The target is a PadR N-terminal domain-containing transcription regulator from Steroidobacteraceae.

Target sequence: MKRQHLSQTELMVMLAILRLGREAYGVPIADEIDKRTGRELAIGVVYSTLGRLEEDALVRSETGEATAARGGRAKTYFELTAKGLKQVRETQRSLQSLWNGIPQLRSDSA

Starting nanobody, numbered sequentially along the chain: EVQLVESGGGLVQAGGSLRLSCVASGITLDNPLLAWYRQPPGNERDWVATIGFLHTDYADSVKGRFTVSRDNAKNTLYLQMNSLEPEDTATYYCWDEYREIWGQGTLVTVSS

The two are predicted to dock like this:
């Protein structure tokens, strides 16, 4: 099985999708990342990242039915696949393993 | 305490149908990925289906015969099993991918 590391941007986008649940489409994804981290990603970066994640089968998308009452523009929603969720967990575990036991990062370490 | 409890298993003849339920307590079943697995007697647990918010995926062996659905208002995941075959005999488990929690299982026996 190929081991693949998520980029920082990929990880942030995937975590935002998890936090948003049913409301995960481009603009809310960018807004959630900005709200939580202060990192303002251009919407084009968010969409290109989503495209790469979908190519790798880490997320899946579905275009919702457009409503004429709101100008008729369909939204494309995203969710993590089981593969994507596993990759997020593996990335989290790897980063936490590297973080643990670094005295310089702990305020009260002896 | 968080629990997933499956029900609806039993004995059925080949060609028959059953509907399994998985009811959650202590949590809500509103996370993005829920699944059914099955463990045939003396074998490993096999993936059956996964349901997300947008898509449902099925193992090739059950496509067209099994349907997963969820009812978030009832906090319940369902597995509708049609055209059952003896090879479908197994203990069926629901699985919450996000919380990594298994149900306790419900036995389905399909006789010839």
């Amino acid at each position: 099985m190929k081991r693949q590391h998520l980029s920082q941007t990929e990880l942030m986008v995937m975590l935002a999708i998890l936090r948003l649940g049913r409301e995960a489409y481009g603009v809310p994804i960018a807004d959630e990342i900005d709200k939580r981290t202060g990192r303002e990603l251009a919407i084009g970066v968010v969409y290109s990242t989503l495209g790469r994640l979908e190519e790798d089968a880490l997320v899946r998308s579905e275009t919702g039915e457009a409503t004429a009452a709101r100008g008729g523009r369909a939204k494309t929603y995203f969710e993590l696949t089981a593969k994507g969720l596993k990759q997020v967990r593996e990335t989290q575990r790897s980063l936490q393993s590297l973080w643990n036991g670094i005295p310089q990062l702990r305020s009260d370490s002896a | 305490e968080v629990q997933l409890v499956e029900s609806g298993g039993g004995l059925v003849q080949a060609g028959g149908s059953l509907r399994l339920s998985c009811v959650a307590s202590g949590i809500t079943l509103d996370n993005p990925l829920l699944a059914w697995y099955r463990q045939p007697p003396g074998n490993e647990r096999d993936w059956v289906a996964t349901i997300g918010f947008l898509h449902t995926d099925y193992a090739d062996s059950v496509k067209g015969r099994f349907t997963v659905s969820r009812d978030n208002a009832k906090n319940t995941l369902y597995l509708q099993m049609n055209s059952l075959e003896p090879e479908d005999t197994a203990t069926y488990y629901c699985w919450d991918e996000y919380r990594e929690i298994w149900g306790q299982g419900t036995l389905v026996t399909v006789s010839s």

All structures and outcomes here come from a structure prediction model, and none has been tested experimentally.

The first variant makes two swaps in the nanobody, L33→T in CDR1 and F53→I in CDR2. L33 rests against the target's helix residues A82 and L85, while F53 covers its G21–R22 loop and hydrogen-bonds through the backbone to its E79. The pair is predicted to destabilize the complex, and no reliable pose emerges. Both side chains shrink, which may cost nonpolar contact, but their effects cannot be separated.

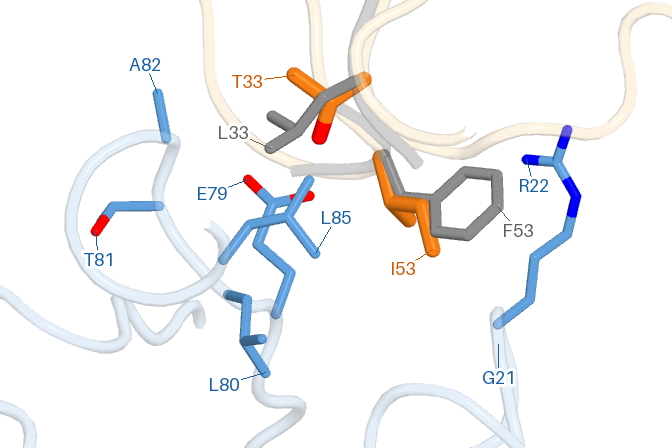
F53→I and L33→T overlaid on the starting pose near target G21, R22, A82 and L85, with old side chains gray, new ones orange and target residues blue. Here and below, any dashes link polar atoms that lie close in one sampled model; the text follows the consensus of the predictions, so the two can differ.

The next variant combines F53→R with Y98→F and R99→F in CDR3, where Y98 makes a backbone hydrogen bond to target R89 and R99 only grazes it. Predicted stability falls, and the binding mode is uncertain. An arginine facing target R22 could be repelled, though the CDR3 swaps may also contribute.

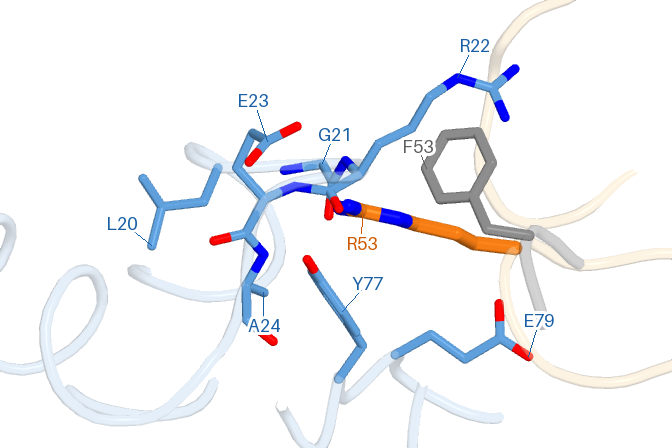
F53→R overlaid on the starting pose near target G21, R22 and E79.

L33→I alters the contact with target A82 and L85, and D57→S replaces the CDR2 residue that forms a salt bridge with target R60. Together they are predicted to destabilize the complex, leaving no dependable pose. Serine cannot supply the charge, and isoleucine's branch near the backbone may fit the helix poorly.

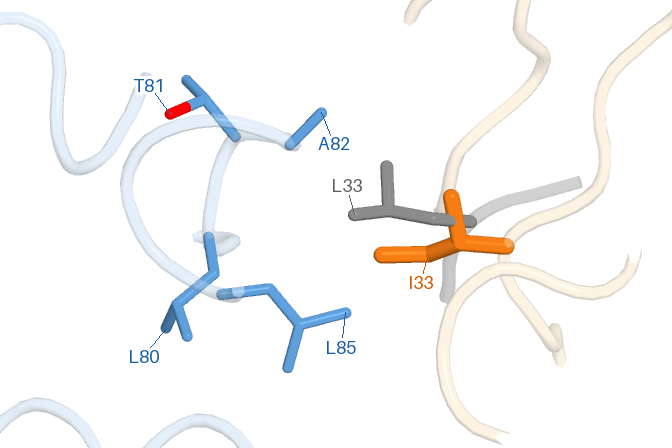
L33→I overlaid on the starting pose beside target L80, T81, A82 and L85.

D57→Y changes only the salt-bridge partner of target R60. The prediction is a less stable complex, again without a trustworthy pose. This single swap suggests that a short acid suits R60 better than a bulky, neutral ring.

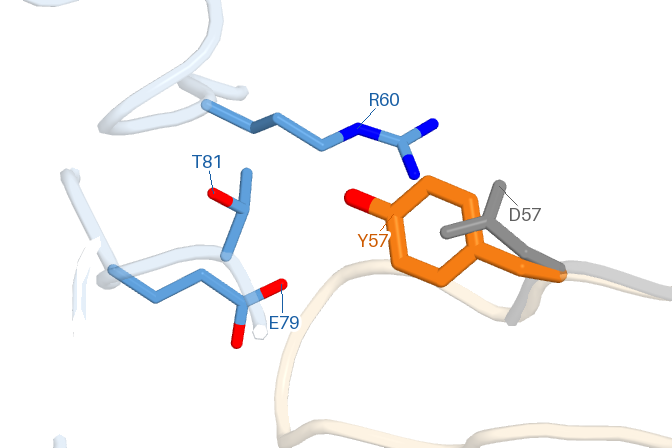
D57→Y overlaid on the starting pose near target R60, E79 and T81.

L54→F and E97→Y come next. L54 lies along target strand residues Y77, F78 and E79, and E97 makes a backbone hydrogen bond to target R89. This variant is predicted to stabilize the complex and becomes the working design. F54 contacts target R22, E62, Y77 and E79, retaining the backbone bond to E79, while Y97 keeps its own bond and adds packing on A82. The rings probably cover more surface, although neither can be credited alone. Nanobody framework residue R70 also ends up near the like charge of target R22.

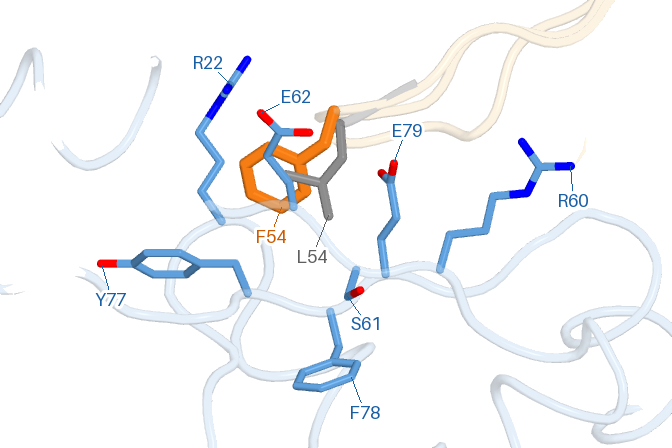
L54→F among target R22, E62, Y77 and E79.

N31→A changes a CDR1 residue with no lasting target contact, and Y97→K replaces the ring on target A82. A large destabilization is predicted, with no reliable pose. Lysine is the likelier cause, since it gives up the ring and brings positive charge near target R89.

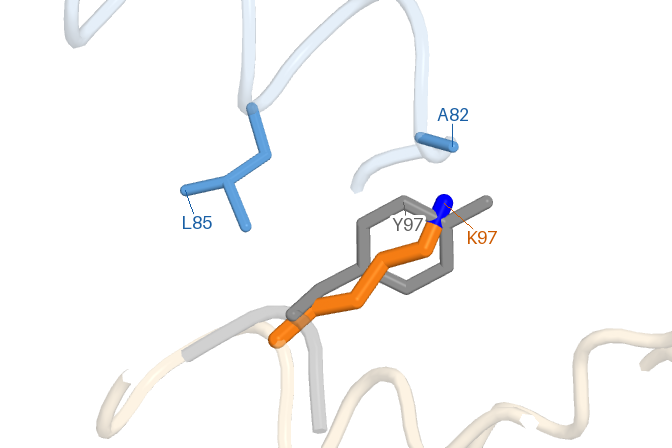
Y97→K beside target A82 and L85.

Another variant carries N31→S, G52→E and Y98→I. N31 has no steady partner, G52 in CDR2 just brushes target E79, and Y98 bonds to target R89 through its backbone. Predicted stability is essentially unchanged, so the working design stays. S31 remains free, I98 keeps the bond and packs on target L85, and nanobody L33 reaches target T81. E52 forms a salt bridge with target R60 but sits against the negative E79, so gains and penalties may cancel.

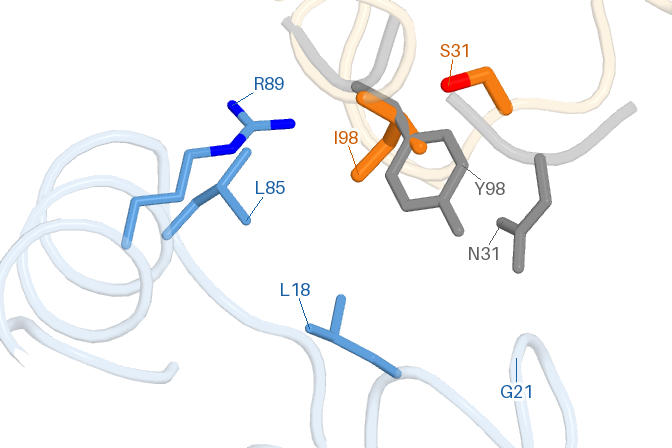
Y98→I and N31→S with target L18, G21, L85 and R89.

F54→D, Y97→L and Y98→K replace three rings: the one spanning target R22, E62, Y77 and E79, the one on target A82, and the one whose backbone bonds to target R89. They are predicted to destabilize the complex severely, and the pose is unresolved. Besides the lost aromatic surface, likely problems are an acid near target E62 and E79 and a lysine near R89.

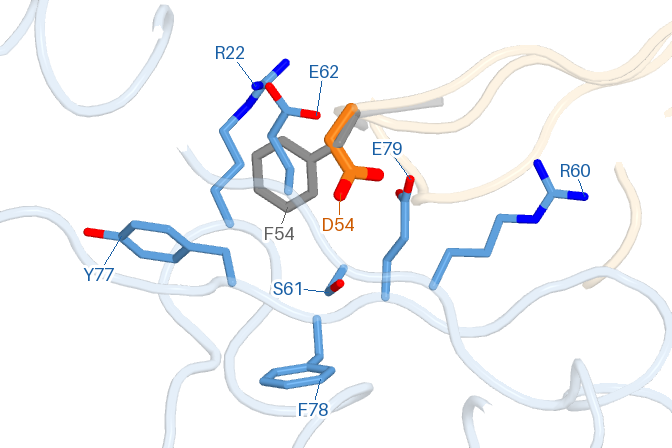
F54→D overlaid on the working design's pose among target R22, E62, Y77 and E79.

Y98→S alone changes the side chain at a position bonded to target R89 through its backbone. The swap is predicted to destabilize the complex. That bond survives, and nanobody H55 even gains contact with target E62, so the contacts do not explain the loss. A larger, less polar side chain may better cover the neighboring helix.

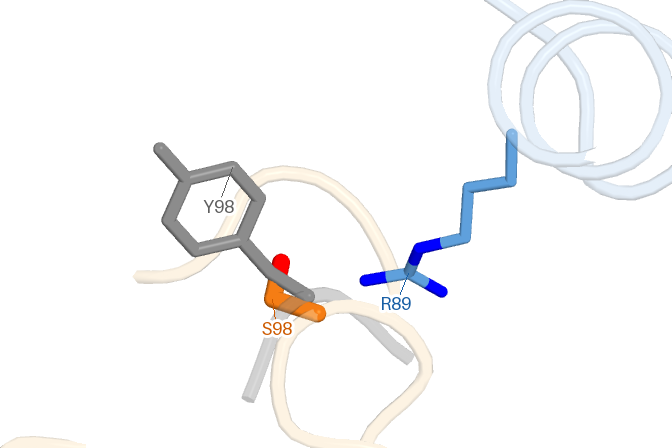
Y98→S next to target R89.

F53→Q, T56→D and Y98→D change, respectively, the ring on target G21 and R22, a CDR2 residue with no steady contact, and a backbone partner of target R89. Predicted stability drops sharply, and no convincing pose remains. Trading two rings for polar groups may be the cause, and the added acids evidently do not compensate.

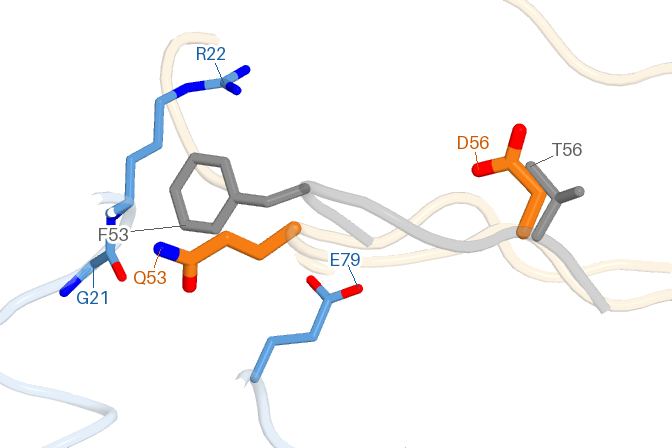
F53→Q and T56→D overlaid on the working design's pose near target G21, R22 and E79.

Y97→A and Y98→G change both residues that make backbone bonds to target R89, the first of which also touches target A82. The complex is predicted to be strongly destabilized, with its pose in doubt. Such bonds need no particular side chain in principle, but removing the rings probably costs packing and loosens CDR3.

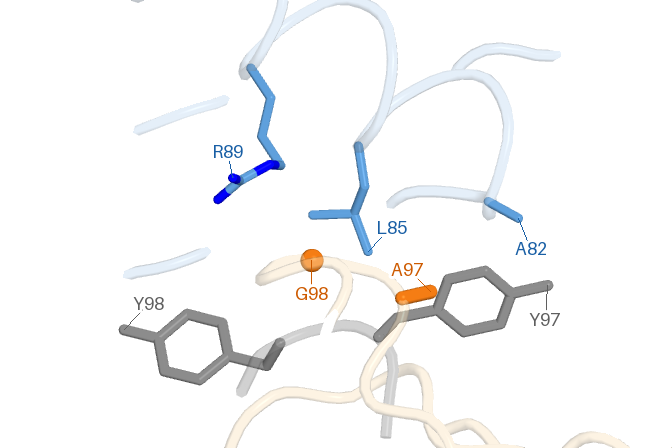
Y97→A and Y98→G beside target A82, L85 and R89.

In CDR2, F53→L changes the contact with target G21 and R22, and H55→R replaces a residue that leans on target R60 and bonds to E79 through its backbone. This pair is predicted to destabilize the complex. Both keep their contacts, and L53 adds a backbone bond to target R22. However, R55 places a positive charge against target R60, which plausibly explains the loss.

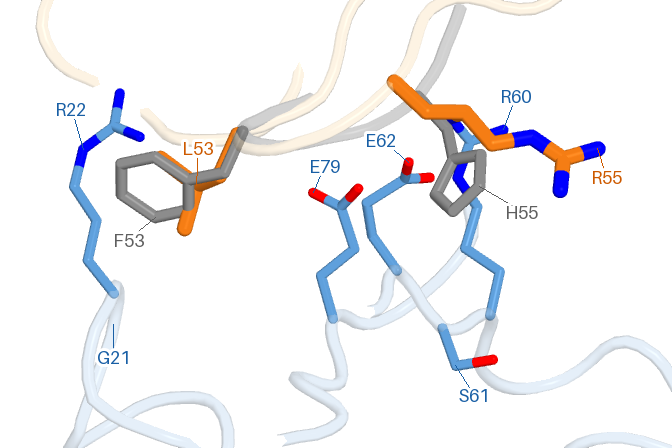
H55→R and F53→L with target G21, R22, R60 and E79.

F54→Y adds a hydroxyl to the ring lying among target R22, E62, Y77 and E79. The modelled complex is less stable. Y54 retains those contacts and hydrogen-bonds to the backbone of target R22, while nanobody H55 reaches target E62. The contacts give no clear reason, though the new bond may not repay the cost of stripping water from the hydroxyl.

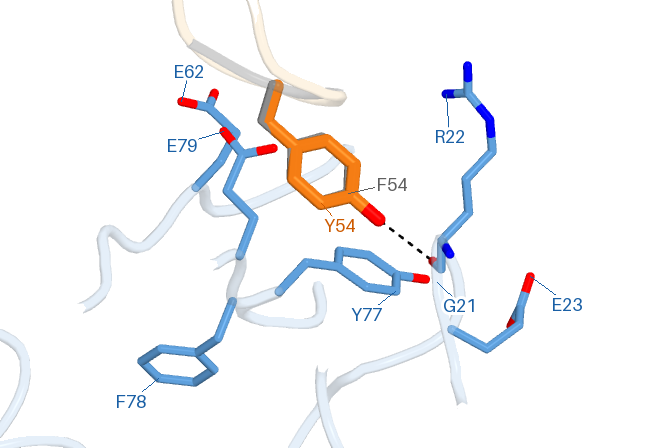
F54→Y with target R22, E62, Y77 and E79.

G52→N adds a side chain where the nanobody only skims target E79. It is predicted to stabilize the complex and joins the working design. N52 packs on E79 and hydrogen-bonds to the backbone of target L80. Nanobody F53 also gains packing on E79, and framework R70 no longer sits close to target R22. A neutral amide seems to fill this space without the repulsion that glutamate would meet.

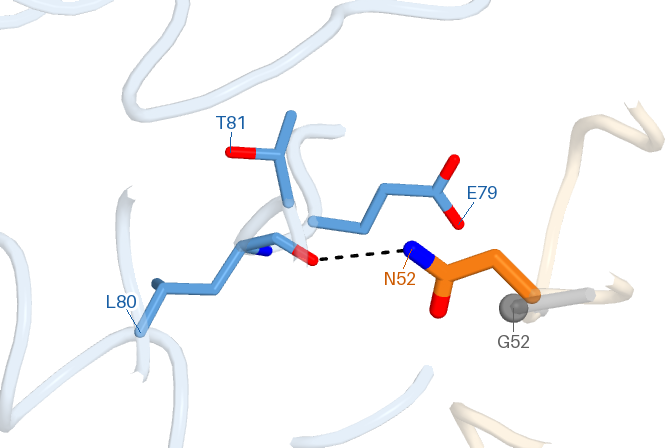
G52→N beside target E79, L80 and T81.

L33→M, F53→I and R99→N are then made together. At this stage L33 touches only target A82, F53 packs on target G21, R22 and E79, and R99 scarcely meets target R89. The combination is predicted to stabilize the complex, and all three swaps are carried forward. M33 spreads across target L80, T81, A82 and L85, while I53 keeps the loop contact and backbone bond but loses packing on E79. N99 stays peripheral, and nanobody R70 returns near target R22. Methionine's flexible reach is a plausible source of the gain, as is removing a positive charge near R89. The result also casts suspicion on L33→T in the first variant, though the background differs.

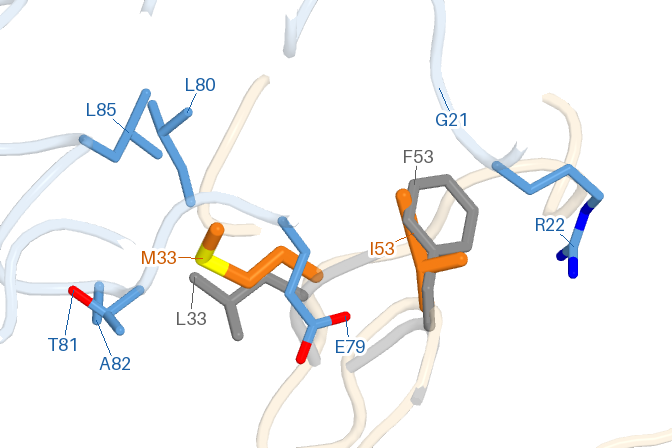
F53→I and L33→M with target G21, R22, E79, L80, T81, A82 and L85.

Y98→R and E100→Y both lie in CDR3. Y98 now packs on target L18 and L85, and E100 packs and forms a salt bridge with target R89. The predicted result is a much less stable complex. R98 keeps only its backbone bond, and Y100 touches R89 without pairing its charge. Nanobody M33 also loses target A82, and Y97 loses its bond to R89. Lost nonpolar contact and a less favorable charge balance probably compound each other.

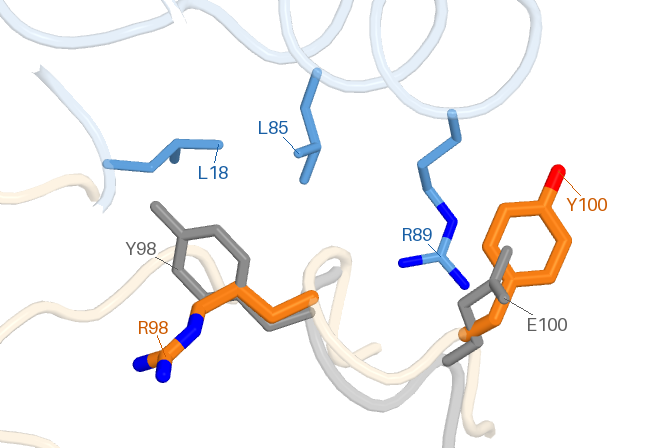
Y98→R and E100→Y near target L18, L85 and R89.

N52→H is paired with E100→Y, changing the contact with target E79 and L80 and the salt-bridge partner of target R89. These swaps are predicted to destabilize the complex greatly. H52 preserves the asparagine's contacts, and Y100 packs and hydrogen-bonds with R89, but the salt bridge is gone and nanobody Y98 loses target L18. Two large losses sharing E100→Y suggest that the acid matters, although that swap is never tested alone.

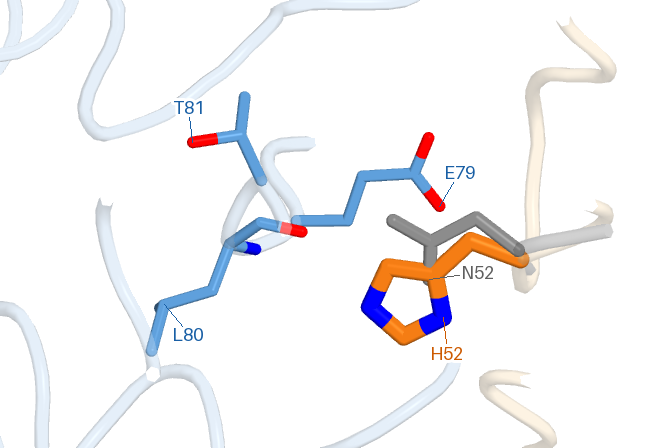
N52→H beside target E79, L80 and T81.

The best design overall carries L33→M, G52→N, F53→I, L54→F, E97→Y and R99→N. It has a confidently modelled interface and is predicted to form a far more stable complex than the starting nanobody.

Final sequence: EVQLVESGGGLVQAGGSLRLSCVASGITLDNPMLAWYRQPPGNERDWVATINIFHTDYADSVKGRFTVSRDNAKNTLYLQMNSLEPEDTATYYCWDYYNEIWGQGTLVTVSS

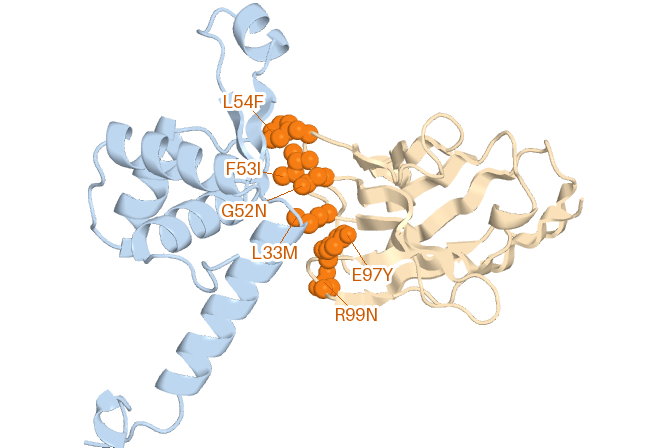
The final complex, with the target pale blue, the nanobody pale orange and the side chains that differ from the start as orange spheres.

Against this target, the predictions favor a CDR2 whose backbone at positions 53–55 bonds to target E79. They favor a neutral amide at nanobody position 52 to reach the backbone of target L80, a nonpolar residue at 53 over the G21–R22 loop, and phenylalanine at 54 beside Y77. The target's helical surface around A82 and L85 appears to suit a long, flexible, nonpolar side chain at 33 and large rings at 97 and 98. Nanobody acids D57 and E100 are worth keeping for their salt bridges with target R60 and R89.

The predictions disfavor a hydroxyl on the ring at 54 and serine at 98. Mostly on the evidence of combined swaps, they also disfavor threonine or isoleucine at 33, very small residues at 97 and 98, and new positive charges facing target R22, R60 or R89.